Mutating a minibinder against a Crp family regulator

The target is a Crp family transcriptional regulator from Methylacidiphilum, or one domain of it. Its site combines a largely nonpolar helical surface with neighboring strands and loops. All structures and outcomes here are computed predictions, untested by experiment.

Target sequence: MNLLELQLSEHPFLKGIKEEYIKKLSTIASHVSYKAQGYLFWEGQKADQFFLIQKGFIALECYFPDRGVRTLQTISAGHVVGWSWICPPFLWHFSARVIEPVDALVFDALQLRQMMEEDHSLGYELTKRIIPLILERLQATRLQFLDIYGQPHAD

Starting binder: HSVRKDFHARIMDLVEEQINSLDISGDDRRELHDYVALMRELGEDPEDEEIAARLQEAFRASPVIKLAFVALQ

The two are predicted to dock like this:
Amino acid sequence: MNLLELQLSEHPFLKGIKEEYIKKLSTIASHVSYKAQGYLFWEGQKADQFFLIQKGFIALECYFPDRGVRTLQTISAGHVVGWSWICPPFLWHFSARVIEPVDALVFDALQLRQMMEEDHSLGYELTKRIIPLILERLQATRLQFLDIYGQPHAD
Amino acid sequence: HSVRKDFHARIMDLVEEQINSLDISGDDRRELHDYVALMRELGEDPEDEEIAARLQEAFRASPVIKLAFVALQ
């Protein structure tokens, strides 16, 4: 097992996945480092990458006309970011700014999507792992509604 | 058989459950469900430029939609 395969196998998102799948994923993954105040991606650009965060801290930002740019969520080590490549129109809806220097394992989303369609066992294994993470973030979004709007709606 | 389409449909179901649990106005809830309906339509026909444009405009114009859908990044 080479270094990239070891890094993939040790990331929480992929922990316990078949070694066969680690080998496949490693053919389309790379390690990338990002400096503080750089960006992983920008709102409106083509969603063409999937990120496993190994180190660092990321803010998901969106522009609001009457409030300017606001940080809506933060993502840290052991988490993943970038699932817009699954949902048409396959564009980033938020920008991802680096708060503390990031190390990430990065996949080309077009190749990853093709791999998932060609190997459905791998594809459904990955989607099975993403579902709980989406649920966790949806719960965090609920708390942000309370913070930003401040007024629960009666009934 | 498409893994992407199956997963997209599952995400839409989860988002609708979340929308139904939010303590928001009836108008805001309706706006979010209308957005999900457009997302489902586009999920079935990803090349539909009219629906894609409607989604992008709704997202740019609506704080409620932005807040609800940050989880999908």

Each candidate mutates the running best, initially the starting binder, and replaces it only if it ranks higher.

Q: Binder Ser2 hydrogen-bonds to target Glu117, and binder Gln56 rests on target Leu91. Are Ser2Asp and Gln56Tyr likely to make the binder stickier?

A: No, it is predicted to be less sticky. Tyr56 adds target Gly44 and His93, but Asp2 loses the hydrogen bond. Repulsion from Glu117 may contribute, though neither mutation is tested alone.

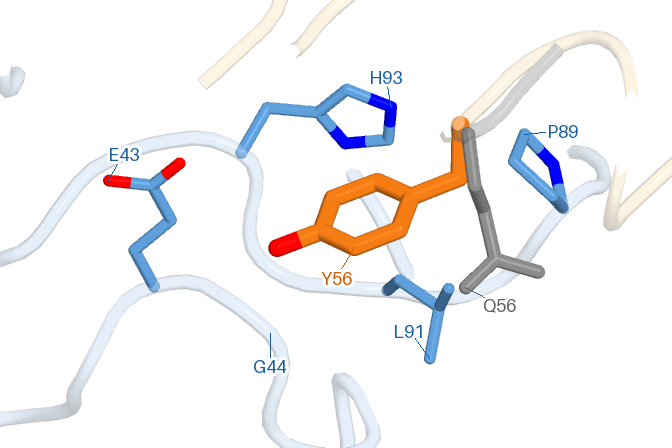
Gln56Tyr, with the old side chain gray, the new one orange, and target residues including Gly44, Leu91 and His93 blue. These views use one predicted model apiece and draw its polar contacts as dashes; the description keeps to bonds found in a majority of the models.

Q: Binder Leu14 lies against target Ile131 and Leu135. Does Leu14Trp hurt or help binding?

A: It hurts predicted binding severely. The complex cannot be modelled reliably, perhaps because tryptophan is too bulky to fit between the helices.

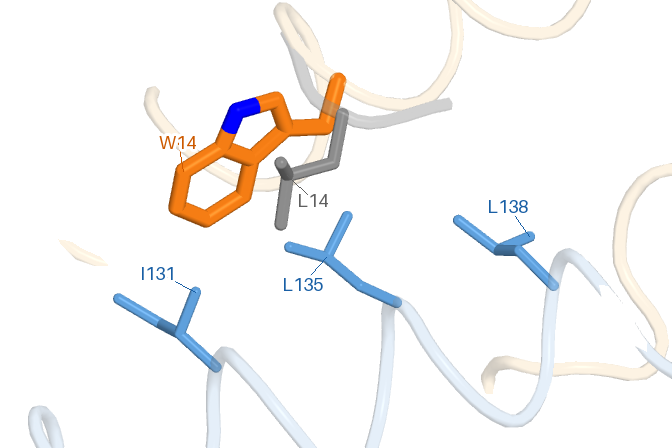
Leu14Trp with target Ile131, Leu135 and Leu138.

Q: Binder Gln73 touches target Leu60, His93 and Phe94 and hydrogen-bonds to Gly82 and Ser84. Gln73Glu would impair recognition. True?

A: Not true; predicted recognition improves, and this becomes the running best. Glu73 keeps those bonds, reaches target Phe41 and Trp92, and bonds to the His93 backbone. Its carboxylate probably suits the pocket's hydrogen-bond donors.

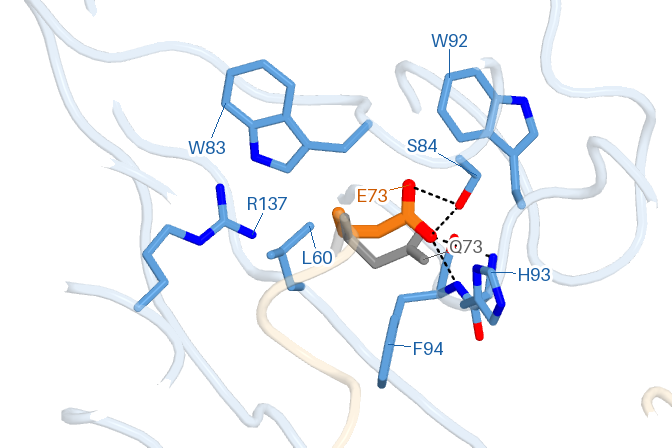
Gln73Glu with target Ser84, Trp92 and His93.

Q: Binder Ser2 and Val3 bond to target Glu117, and Val3 nestles against target Met116, His120 and Tyr124. What would Ser2Ala with Val3Ser do to engagement?

A: Weaker engagement is predicted. Neither new residue holds a lasting contact, suggesting that the pair loosens the start of the first helix.

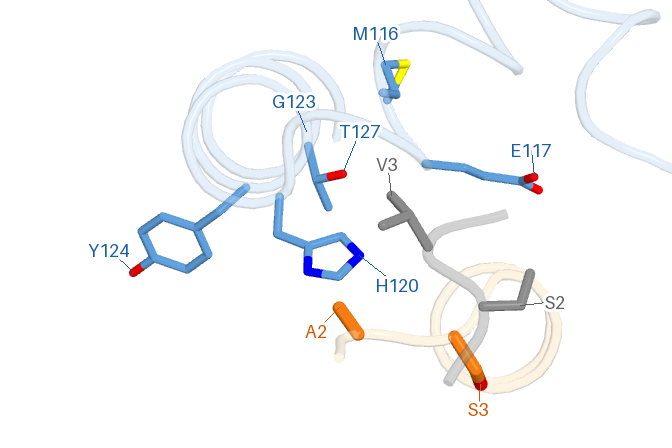
Ser2Ala and Val3Ser with target Met116, Glu117 and Tyr124.

Q: Binder Arg10 leans on target Ile131. Is Arg10Thr likely to make the binder stickier?

A: No change is expected. The shorter threonine only grazes Ile131, so that contact seems dispensable.

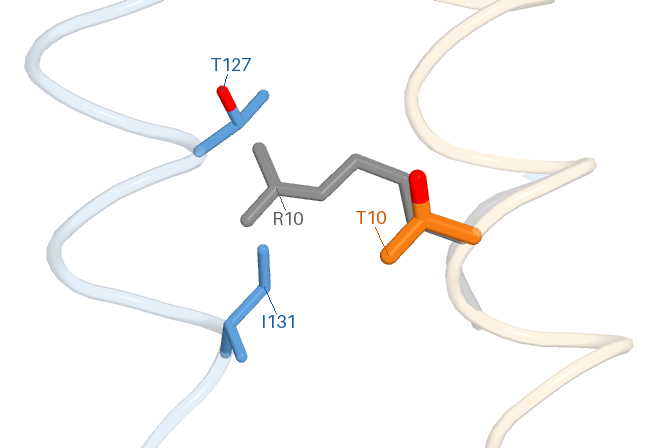
Arg10Thr with target Thr127 and Ile131.

Q: Binder Asp6 touches and hydrogen-bonds to target Tyr124. Does Asp6Trp hurt or help binding?

A: Neither, by prediction. Tryptophan settles on target Thr127 instead, possibly offsetting the lost bond.

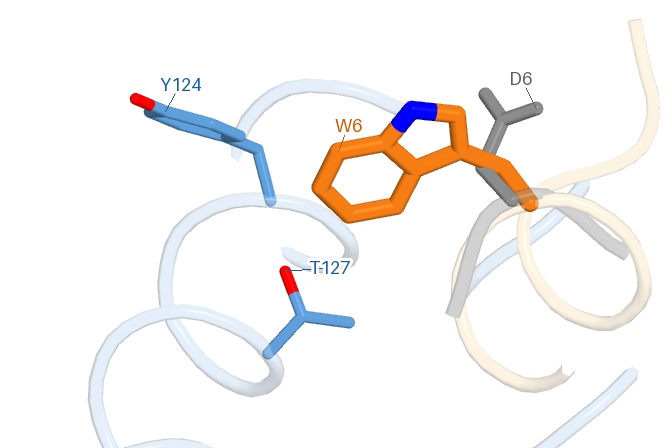
Asp6Trp with target Tyr124 and Thr127.

Q: Binder Val70 sits among target Leu60, Leu72, Gln73 and Phe94. Val70Leu would impair recognition. True?

A: Not true; modelled recognition stays steady. Leucine keeps target Leu72 and Phe94 and exchanges the others for Thr141 and Gln144, apparently an even trade.

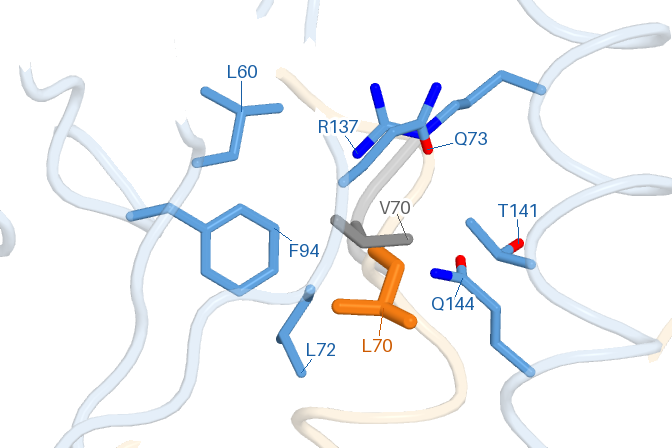
Val70Leu with target Leu72, Phe94 and Thr141.

Q: Binder Asp23, in a loop, has no stable target partner. What would Asp23Arg do to engagement?

A: No change is predicted. Arginine finds no partner either, which may explain why reversing the charge matters little.

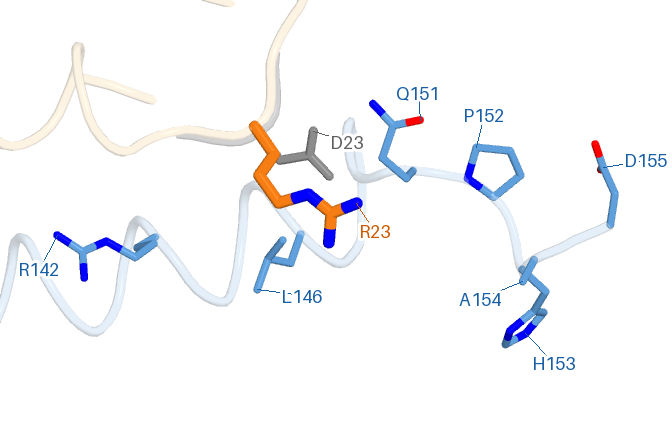
Asp23Arg with target Arg142, Leu146 and Pro152.

Q: Binder Ile11 meets target Ile134. Is Ile11Leu likely to make the binder stickier?

A: No, predicted stickiness is about the same. Leucine, similar in size and equally nonpolar, preserves the contact.

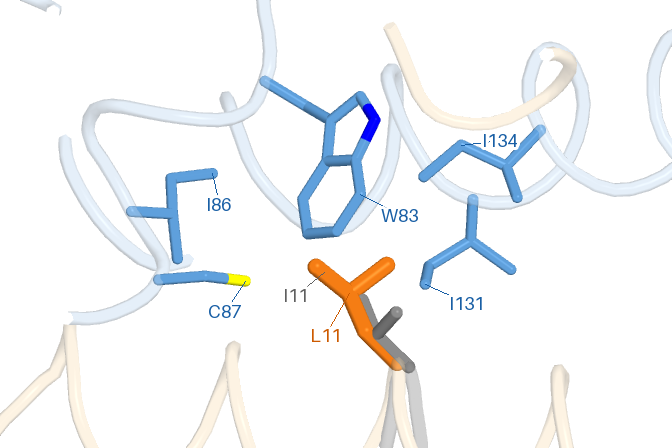
Ile11Leu with target Ile86 and Ile134.

Q: Binder Gln56 touches target Pro89 and Leu91, while binder Glu73 hydrogen-bonds to target Ser84 and His93. Do Gln56Met and Glu73Ala hurt or help?

A: They hurt predicted binding. Met56 retains only Leu91, and Ala73 loses both bonds. Removing the carboxylate is a plausible cause, although methionine may share the blame.

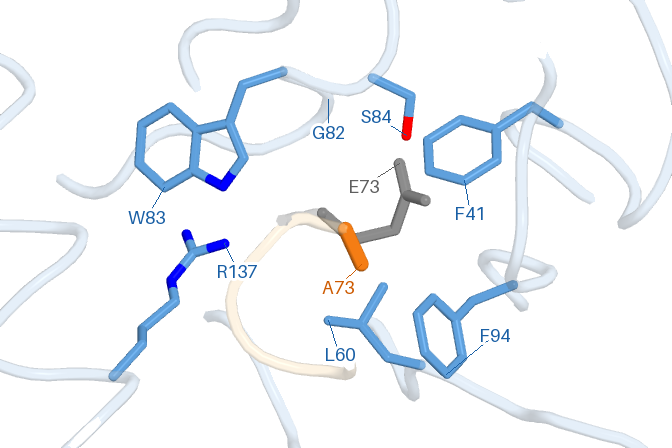
Glu73Ala with target Leu60, Ser84 and Phe94.

Q: Binder Val3 adjoins target Met116 and Tyr124, and binder Val70 adjoins target Leu72 and Phe94. Val3Tyr with Val70Tyr would impair recognition. True?

A: Not true; computed recognition holds. Both tyrosines keep those neighbors, with Tyr3 hydrogen-bonding to target Glu117 and Tyr70 to target Thr141. Both positions appear to have room for a ring.

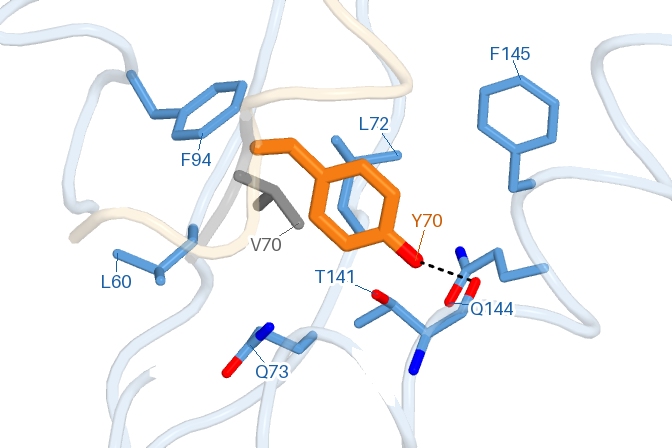
Val70Tyr with target Leu72, Phe94 and Thr141.

Q: Binder Asp23 lacks a firm contact, while binder Val70 lies by target Leu60, Leu72 and Phe94. What would Asp23Pro with Val70Leu do to engagement?

A: Predicted engagement stays level. Pro23 meets target Arg142, and Leu70 touches target Leu72, Phe94 and Gln144. A new contact need not bring a benefit.

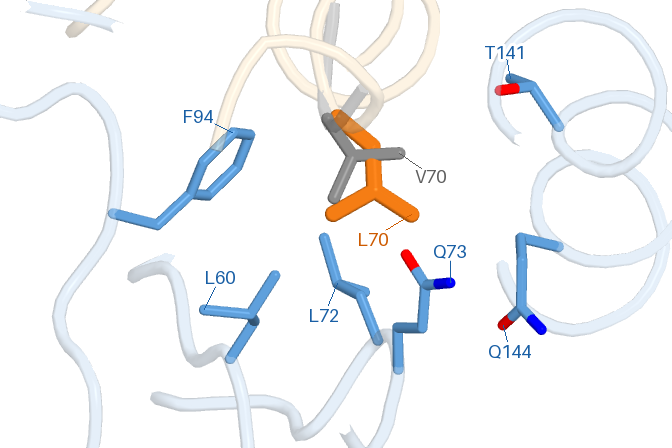
Val70Leu with target Leu72, Phe94 and Gln144.

Q: Binder Arg4 touches target Ile86, Pro88, Phe90 and Arg113, and binder Gln18 bonds to the backbone of target Leu138. Are Arg4Met and Gln18His likely to make the binder stickier?

A: Yes, it is predicted to be stickier, and both join the running best. Met4 tucks against target Trp85, Ile86, Arg113, Met116 and Glu117, while His18 keeps the Leu138 bond and adds one to target Thr141. Removing a positive charge beside Arg113, nonpolar packing or the added bond could each contribute.

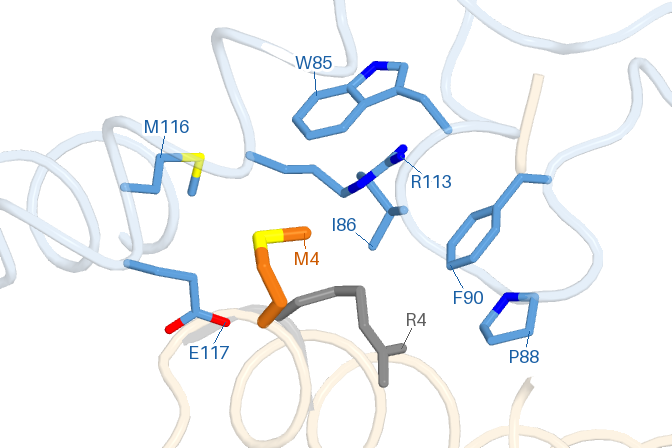
Arg4Met with target Trp85, Arg113 and Met116.

Q: Binder Arg10 still rests on target Ile131. Does Arg10Ser hurt or help binding?

A: Neither, as modelled. Serine, like threonine earlier, hardly reaches Ile131, again suggesting that a long side chain is unnecessary.

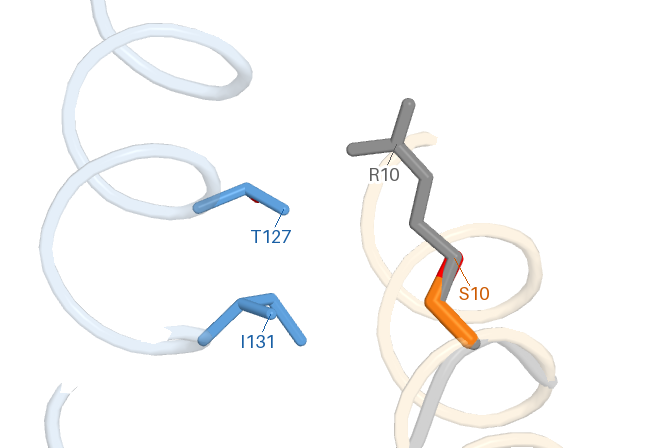
Arg10Ser with target Thr127 and Ile131.

Q: Binder Asp23 and Arg60 merely brush target Pro152 and Pro65, respectively. Asp23Leu with Arg60Ser would impair recognition. True?

A: Not true; predicted recognition is similar. Leu23 has no lasting partner and Ser60 skims Pro65, so both positions look peripheral.

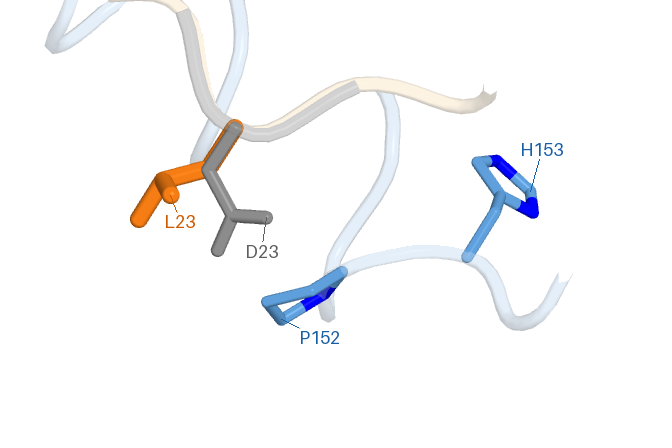
Asp23Leu with target Pro152 and His153.

Q: Binder Asp23 only just reaches target Pro152. What would Asp23Lys do to engagement?

A: No change is expected. Lysine grazes target Leu146 and Tyr149, probably too lightly to matter.

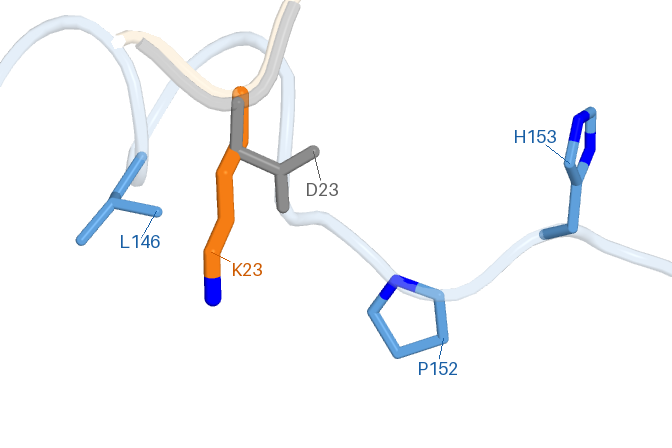
Asp23Lys with target Leu146 and Pro152.

Q: Binder Phe7 lies among target Ile86, Met116, Thr127, Ile130 and Ile131, and binder Leu67 against target Phe145 and Ile148. Are Phe7Leu and Leu67Met likely to make the binder stickier?

A: Yes, predicted stickiness rises, and both enter the running best. Leu7 keeps all those neighbors except Met116, and Met67 keeps both. The contacts do not explain the gain, though an easier fit at either position is possible.

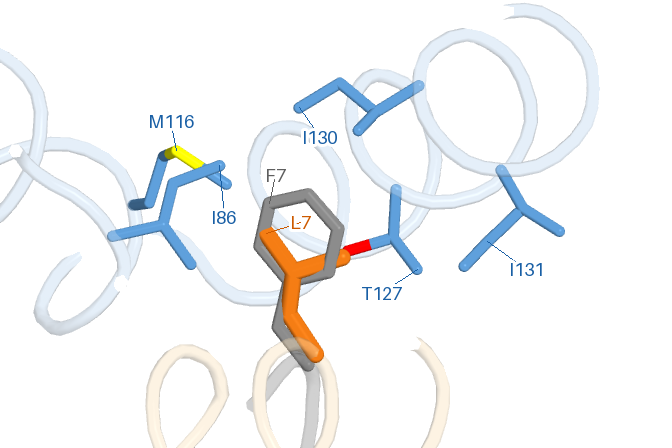
Phe7Leu with target Ile86, Ile130 and Ile131.

Q: Binder Leu55 skims target Pro88 and Pro89, while binder Glu73 bonds to target Ser84 and the His93 and Phe94 backbones. Do Leu55Met and Glu73Leu hurt or help?

A: They hurt computed binding. Met55 remains marginal, while Leu73 lies against target Trp83, Ser84 and His93 without the His93 and Phe94 bonds. Leucine's side chain cannot hydrogen-bond, a likely reason, though the pairing prevents certainty.

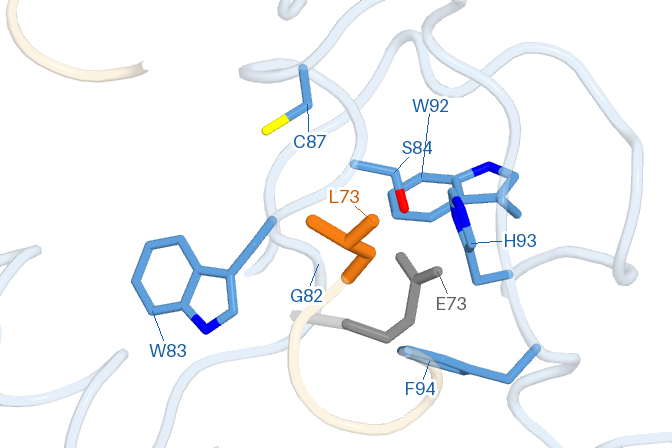
Glu73Leu with target Trp83, Ser84 and His93.

The overall best carries Arg4Met, Phe7Leu, Gln18His, Leu67Met and Gln73Glu. It ranks far above the start, with a confidently predicted interface.

Its sequence: HSVMKDLHARIMDLVEEHINSLDISGDDRRELHDYVALMRELGEDPEDEEIAARLQEAFRASPVIKMAFVALE

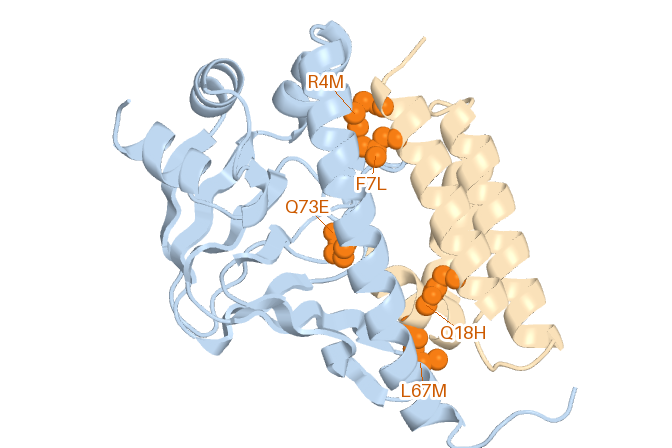
The whole final complex, with the target pale blue, the binder pale orange and the mutated side chains as orange spheres.

The predictions favor a first helix that presents nonpolar side chains to target Ile86, Met116, Ile131 and Ile134: binder Val3, Met4, Leu7, Leu14, and isoleucine or leucine at 11. Hydrogen bonds from binder Ser2 and His18 flank this strip, while binder Met67 covers target Phe145 and Ile148. Met4 with His18, and Leu7 with Met67, are supported only as pairs. The clearest single preference is glutamate at binder position 73, which hydrogen-bonds to target Ser84 and nearby backbone.

Binder positions 6, 10, 23, 60 and 70 tolerate the substitutions tried, without benefit. The predictions argue most strongly against tryptophan at 14, and also disfavor combinations that strip the contacts from positions 2 and 3 or put a nonpolar side chain at 73.